A glutamate on a helix of the target, the protein archease, lay where both helices of a 76-residue minibinder met its surface, in a site that mixed charged and nonpolar side chains. All structures and outcomes described here were computed, and none was measured.

Target sequence: MPGERGFEFLEHTADQYVRAYGPDLKAAFEEAAKGLFATMTDLSAVRPEEEVEVEVEGGDLKALLYNWLEALLVRFEIDGLLLSDFEVLEISGHGKGPYRLRARARGERFDPERHPQYVGVKAITYHLMEVEEREGRVELKFLLDI

Starting binder: SRERRREEQAEHNLQTLARIAKYLMNAFHKMSPEVRRRAVEFIARQIEEIKEVLPFEENAELRRVYAQYLELKARQ

Folding the sequences together gives this model.
């Protein structure tokens, strides 16, 4: 069984503050992506029918997280693609970077009759961003500009 | 006023478009031809809509985004 993992929304006065966690970086990054799209729509309403590949790099883990989430957001912005299922295949960087991430993500085109429009995300931000790695546990926090 | 709200929305849309264009300048080569085409068409549409509200010659950010669009279109 995979270790404990998930995402949750933390209190913030103006923007969406997300906490994502899991037993390793892969799981935590997958949960972070779920948090991004859960801000905008009901994940359970998004069928994982179309698959896209995503590859990003970052000089440190915060940059990697930012670039990961930004790549996903841009695909929604230009293609109308809502994503609900995320599989991080590889993260390399040997503990200090530079890092590379390769993943598959799955979802479907936005349909206003099936997908609720919760809150739009204007940008991923570095504000309040945290990446904490411990043995058997990774925790991420990030603020979405809404 | 209605005019001020339209200008504020257009400035917001320009900020979003600038972020997308910057992302694309570095990621375009990783996209399929179909995705590249849709990205270029998206930017072009957004530029035209923003130009209806914000003066092109007086807005440096809008001119920068237009230059990026031309480069992406050429790389298509």
């Amino acid at each position: 069984m995979p270790g404990e993992r998930g995402f949750e929304f933390l209190e913030h006065t103006a923007d969406q503050y997300v906490r994502a966690y899991g037993p390793d970086l892969k799981a935590a990054f997958e949960e972070a992506a779920k948090g991004l799209f859960a801000t905008m729509t009901d994940l359970s309403a998004v069928r994982p029918e179309e698959e896209v590949e995503v590859e990003v790099e970052g000089g440190d883990l915060k940059a990697l997280l930012y670039n990961w989430l930004e790549a996903l957001l841009v695909r929604f912005e230009i293609d109308g693609l809502l994503l609900s299922d995320f599989e991080v295949l590889e993260i390399s960087g040997h503990g200090k970077g530079p890092y590379r991430l390769r993943a598959r993500a799955r979802g479907e085109r936005f349909d206003p009759e099936r997908h609720p429009q919760y809150v739009g995300v204007k940008a991923i931000t570095y504000h309040l961003m945290e990446v904490e790695e411990r043995e058997g546990r990774v925790e991420l926090k990030f603020l979405l500009d809404i | 006023s209605r005019e001020r709200r339209r200008e504020e929305q257009a400035e917001h849309n320009l900020q979003t478009l600038a972020r997308i264009a910057k992302y694309l300048m570095n990621a375009f080569h990783k996209m399929s031809p179909e995705v590249r085409r849709r990205a270029v068409e998206f930017i072009a549409r957004q530029i035209e809509e923003i130009k209806e509200v914000l003066p092109f010659e007086e807005n440096a950010e809008l001119r920068r985004v237009y230059a990026q669009y031309l480069e992406l279109k050429a790389r298509q």

That glutamate, Glu77, formed a salt bridge with the binder's Arg19. Ile20 and Tyr23 joined Arg19 on the binder's first helix, while Val35, Arg38 and Phe42 reached the target from the second.

The first round put methionine in place of the binder's Ile20, which rested against target Glu77, and aspartate in place of Arg38, which paired with target Asp79 near Arg75 and Arg109. The result was a large predicted loss. No reliable binding arrangement emerged, perhaps because aspartate repelled Asp79 or methionine fitted poorly.

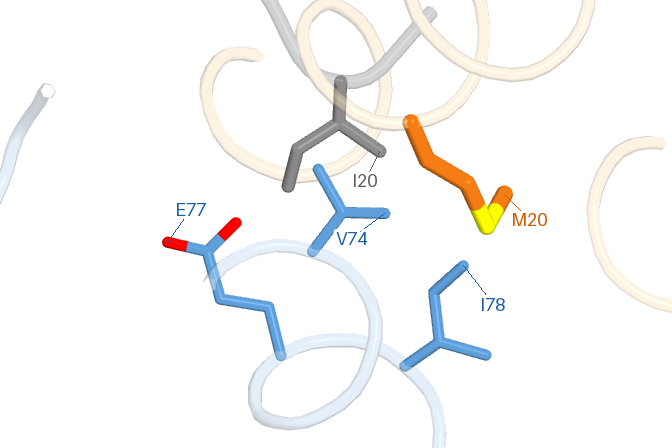
Methionine (orange) in place of Ile20 (gray), with target Val74, Glu77 and Ile78 (blue). These views use one predicted model apiece and draw its polar contacts as dashes; a bond that most other predictions lack is treated as absent in the text.

Next came tryptophan in place of Ala39, which grazed target Ile78, and valine in place of Phe42, which lay against Glu77 and Ile78. This variant scored far below the start. Its position was uncertain; tryptophan may have crowded the interface while valine covered too little of it.

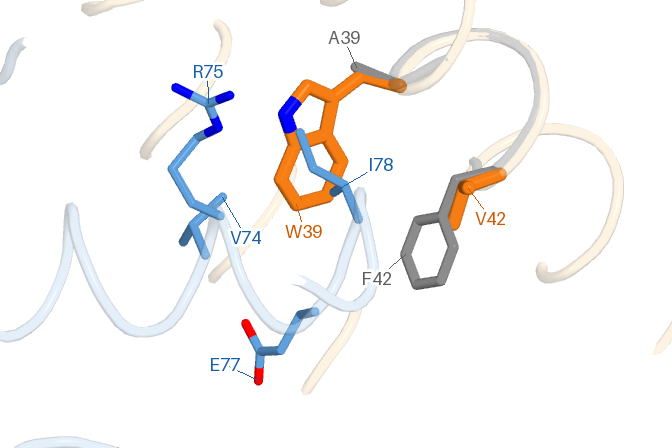
Valine in place of Phe42 and tryptophan in place of Ala39, overlaid on the earlier complex near target Glu77 and Ile78.

Round three paired methionine in place of Phe42 with alanine in place of Arg19, which touched the target's Glu77, Ala123 and Lys122 backbone. By the model, binding became much less likely. No convincing complex formed, plausibly because alanine has neither the reach nor the charge for a salt bridge.

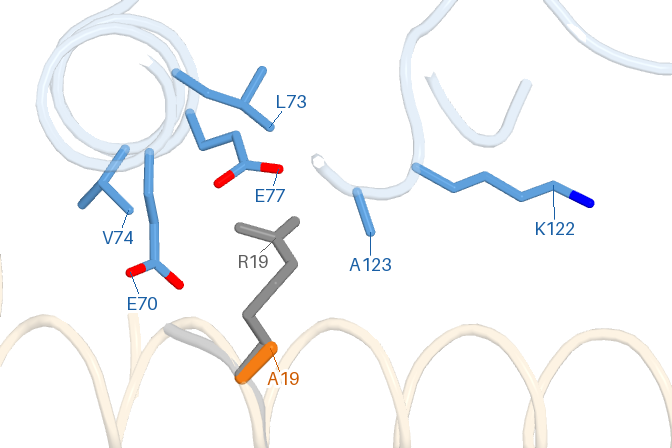
Alanine in place of Arg19, overlaid on the earlier complex near target Glu77, Lys122 and Ala123.

Round four put phenylalanine in place of Tyr23, which lay across target Glu70, Ala71 and Val74, and tyrosine in place of Phe42, beside Glu77 and Ile78. A predicted gain followed, and both mutations entered the running best. The rings kept their partners, while binder Arg19 added packing and a salt bridge with Glu70, and Lys30 met target Glu55. Removing the hydroxyl at position 23 may have eased Arg19's approach to Glu70, though neither mutation was tested alone.

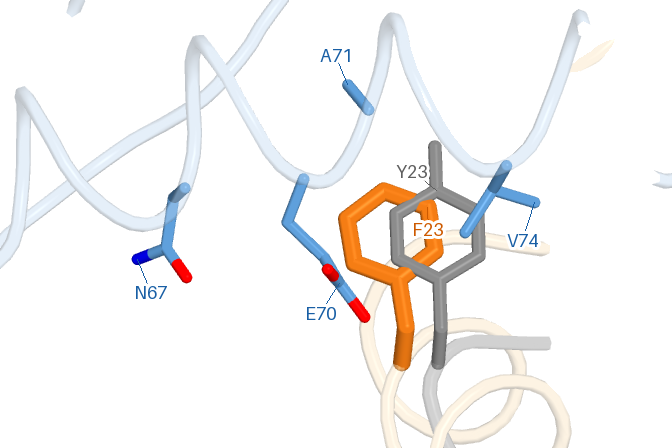
Phenylalanine in place of Tyr23, with target Glu70, Ala71 and Val74.

Tyrosine in place of His12, which leaned on target Lys122, was then combined with asparagine in place of Arg19, now bridging both glutamates. The pair was expected to hurt badly. Tyrosine still met Lys122 and asparagine held its backbone, but both bridges vanished, as did Lys30's packing with target Glu55. The backbone hydrogen bond apparently could not stand in for charge pairing.

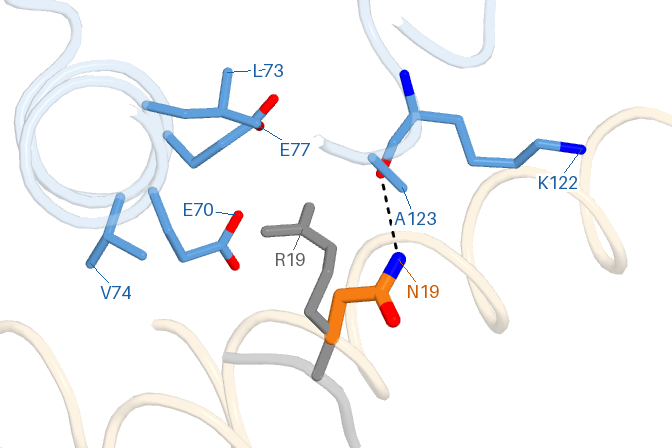
Asparagine in place of Arg19, with target Glu70, Glu77 and Lys122.

Round six tried glycine in place of the bridging Arg19 and lysine in place of Ile20, then touching target Val74 and Glu77. These were predicted to destabilize the complex severely. The binder could not be placed with confidence; glycine offers no side chain, and lysine probably brought charge too near the valine.

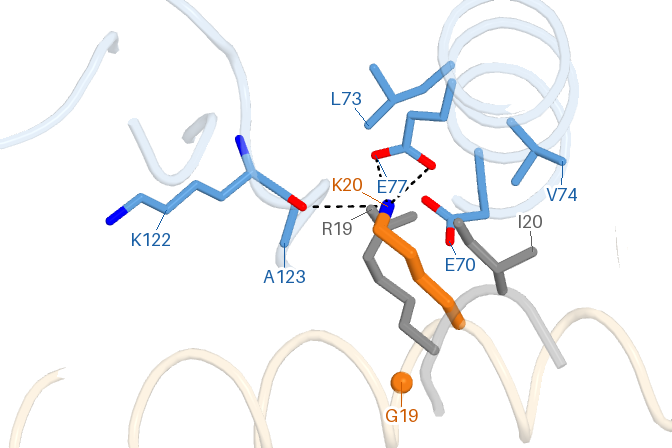
Glycine in place of Arg19 and lysine in place of Ile20, with target Glu70, Val74 and Glu77.

Methionine in place of the same arginine followed, with glycine in place of Ala39, at the edge of target Ile78. The design scored far below the running best. Methionine settled against target Leu73, the binder shifted, and its Lys30 lost target Glu55 and Glu57 while Ile20 left Val74. Length without charge seemed unable to hold the alignment, and glycine may have loosened the second helix.

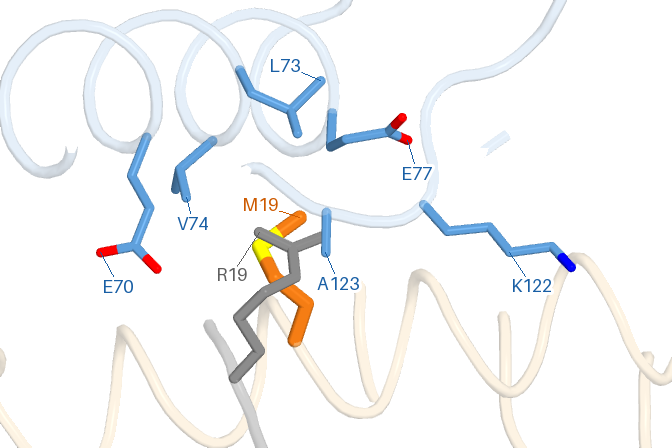
Methionine in place of Arg19, with target Glu70, Leu73 and Glu77.

Round eight introduced tyrosine in place of both Ala27, on the first helix, and Met31, in the following loop; neither had kept steady contact with the target. The mutations were expected to help, and both were carried forward. Tyr27 lay against target Val56 and hydrogen-bonded to the Glu57 backbone, while Tyr31 brushed Val74 and Arg75. Binder Leu24 also gained target Ile78, and Lys30 formed a salt bridge with Glu55. The larger side chains probably broadened the interface along the target's strand.

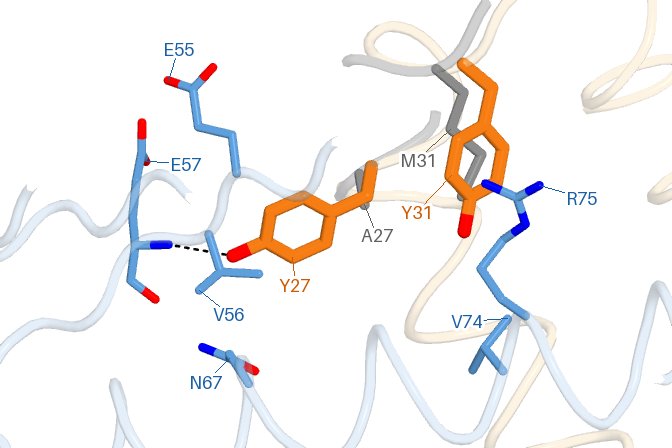
Tyrosine in place of Ala27 and Met31, with target Val56, Glu57, Val74 and Arg75.

In round nine, glutamine in place of Leu24, the neighbor of target Ile78, accompanied glutamate in place of Arg38, the partner of target Asp79. The predicted loss was large. No dependable complex remained to inspect, but a nonpolar contact had turned polar and an acid presumably faced another acid.

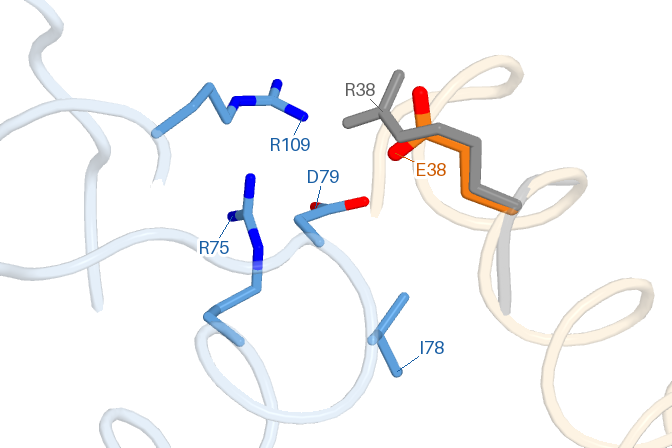
Glutamate in place of Arg38, overlaid on the earlier complex near target Arg75, Asp79 and Arg109.

Round ten put phenylalanine in place of Tyr27, which held target Val56 and Glu57, and arginine in place of Ala39, which skimmed Ile78. The model found this variant far less likely to bind and gave it no settled position. Phenylalanine lacks the hydroxyl that probably made the backbone hydrogen bond, and arginine may have been too bulky.

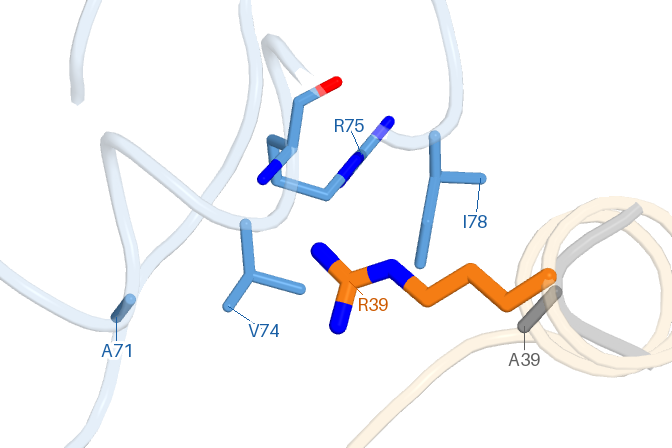
Arginine in place of Ala39, overlaid on the earlier complex near target Arg75 and Ile78.

Valine in place of Phe23, which covered target Glu70, Ala71 and Val74, came with isoleucine in place of Leu24, against Ile78. Together they scored far below the running best. Valine missed Ala71, isoleucine only grazed Val74 and Ile78, and binder Arg19 lost its Glu77 bridge and Tyr27 its hydrogen bond. Side chains that branch close to the backbone may have fitted this surface poorly.

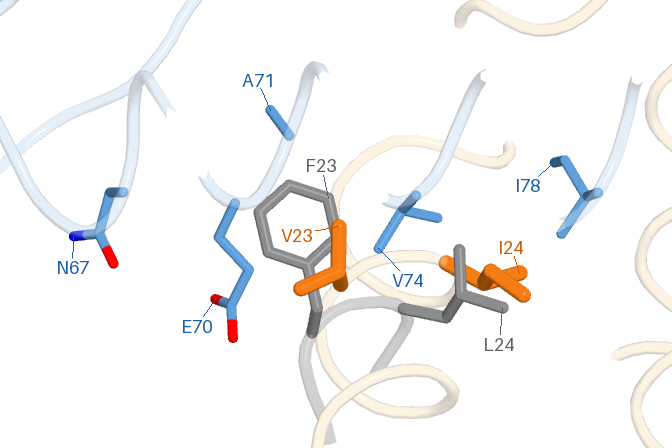
Valine in place of Phe23 and isoleucine in place of Leu24, with target Ala71, Val74 and Ile78.

Round twelve tested leucine in place of Arg19, between the target's glutamates, and isoleucine in place of Tyr31, lightly touching Val74 and Arg75. A steep predicted loss resulted. Leucine merely brushed target Tyr66, Glu70 and Ala123, isoleucine found no lasting partner, and binder Leu24 left Ile78. The missing salt bridges were a likely cause.

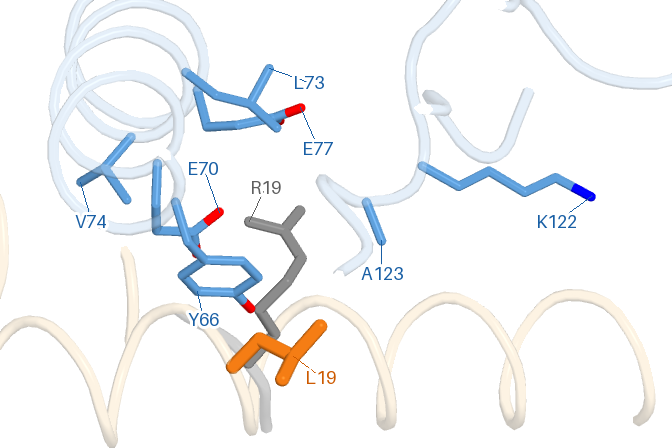
Leucine in place of Arg19, with target Tyr66, Glu70, Glu77 and Ala123.

Tryptophan was then tried in place of both His12, beside target Lys122, and the bridging Arg19. The change was predicted to destabilize the complex greatly. Trp12 touched target Val121 as well as Lys122, but Trp19 kept only Ala123. Extra aromatic surface apparently did not repay the lost polar bonds.

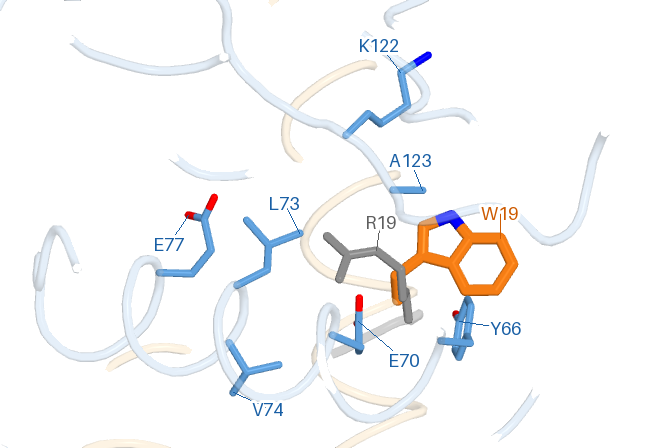
Tryptophan in place of Arg19, with target Glu70, Glu77 and Ala123.

Round fourteen put glutamine in place of both Phe23, over target Glu70, Ala71 and Val74, and Tyr42, over Glu77 and Ile78. This was expected to hurt considerably. Gln23 retained Ala71 and Val74, Gln42 scarcely reached its partners, and binder Arg19 lost its Glu70 bridge as nearby packing rearranged. Flexible polar chains were probably poor substitutes for broad rings.

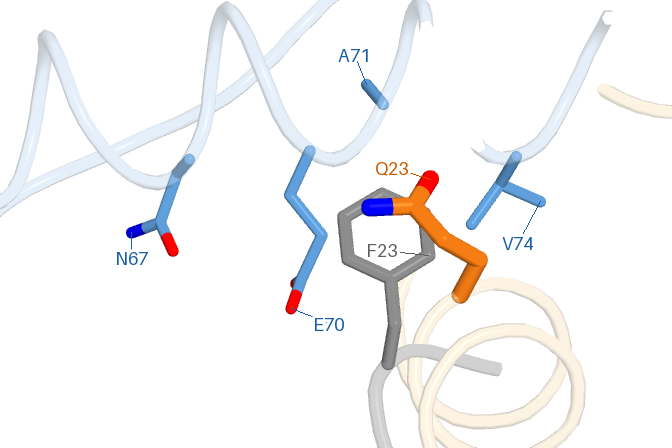
Glutamine in place of Phe23, with target Glu70, Ala71 and Val74.

Valine in place of Ile20, against target Val74 and Glu77, was next joined by phenylalanine in place of Tyr42, against Glu77 and Ile78. The variant scored about level with the running best, which was retained. Both positions kept their contacts, suggesting that neither isoleucine's extra carbon nor tyrosine's hydroxyl mattered much.

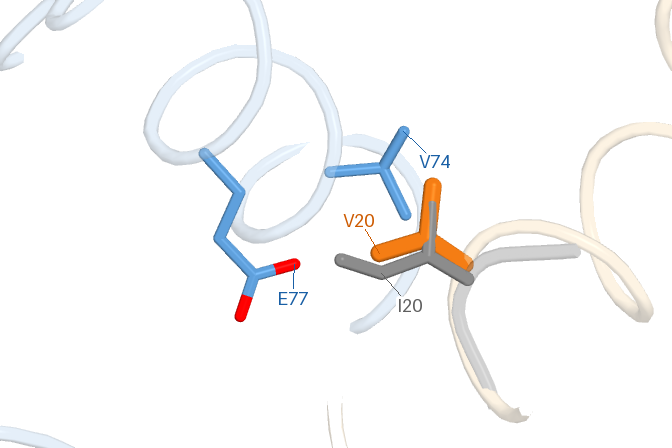
Valine in place of Ile20, with target Val74 and Glu77.

Round sixteen combined valine in place of Phe23, on target Glu70, Ala71 and Val74, with arginine in place of Leu24, on Ile78. By the model, binding was much less likely. No trustworthy arrangement appeared, perhaps because the ring was gone and a charge now faced a nonpolar side chain.

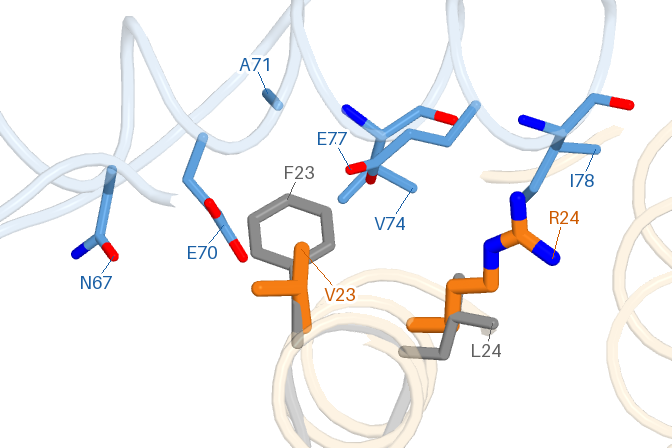
Valine in place of Phe23 and arginine in place of Leu24, overlaid on the earlier complex near target Val74 and Ile78.

The best design overall came from round eight and carried Phe23, Tyr27, Tyr31 and Tyr42. It scored far above the start, with a confidently predicted interface.

Final binder: SRERRREEQAEHNLQTLARIAKFLMNYFHKYSPEVRRRAVEYIARQIEEIKEVLPFEENAELRRVYAQYLELKARQ

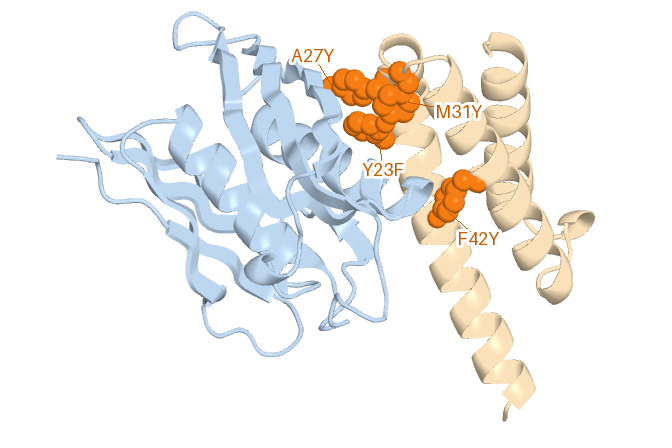
The final complex, with the target pale blue, the binder pale orange and the side chains that differ from the start as orange spheres.

The predictions favored a binder that covered the target's Ala71, Val74 and Ile78 and paired with the surrounding acids. At binder position 19 they favored arginine, able to reach target Glu70, Glu77 and the Lys122 backbone together. The covering side chains were phenylalanine at 23, leucine at 24, isoleucine or valine at 20, and tyrosine or phenylalanine at 42. Tyrosines at 27 and 31 helped as a pair, with Tyr27 reaching the target's strand, while Lys30 and Arg38 met target Glu55 and Asp79.

The predictions disfavored variants that replaced Arg19, removed the ring at 23 or 42, put polar side chains at 20 or 24, placed an acid at 38, or exchanged Ala39 for glycine or something bulky. Because every mutation came with a partner, these cautions remained inferences, best supported at positions 19, 23 and 42, where losses recurred in different combinations.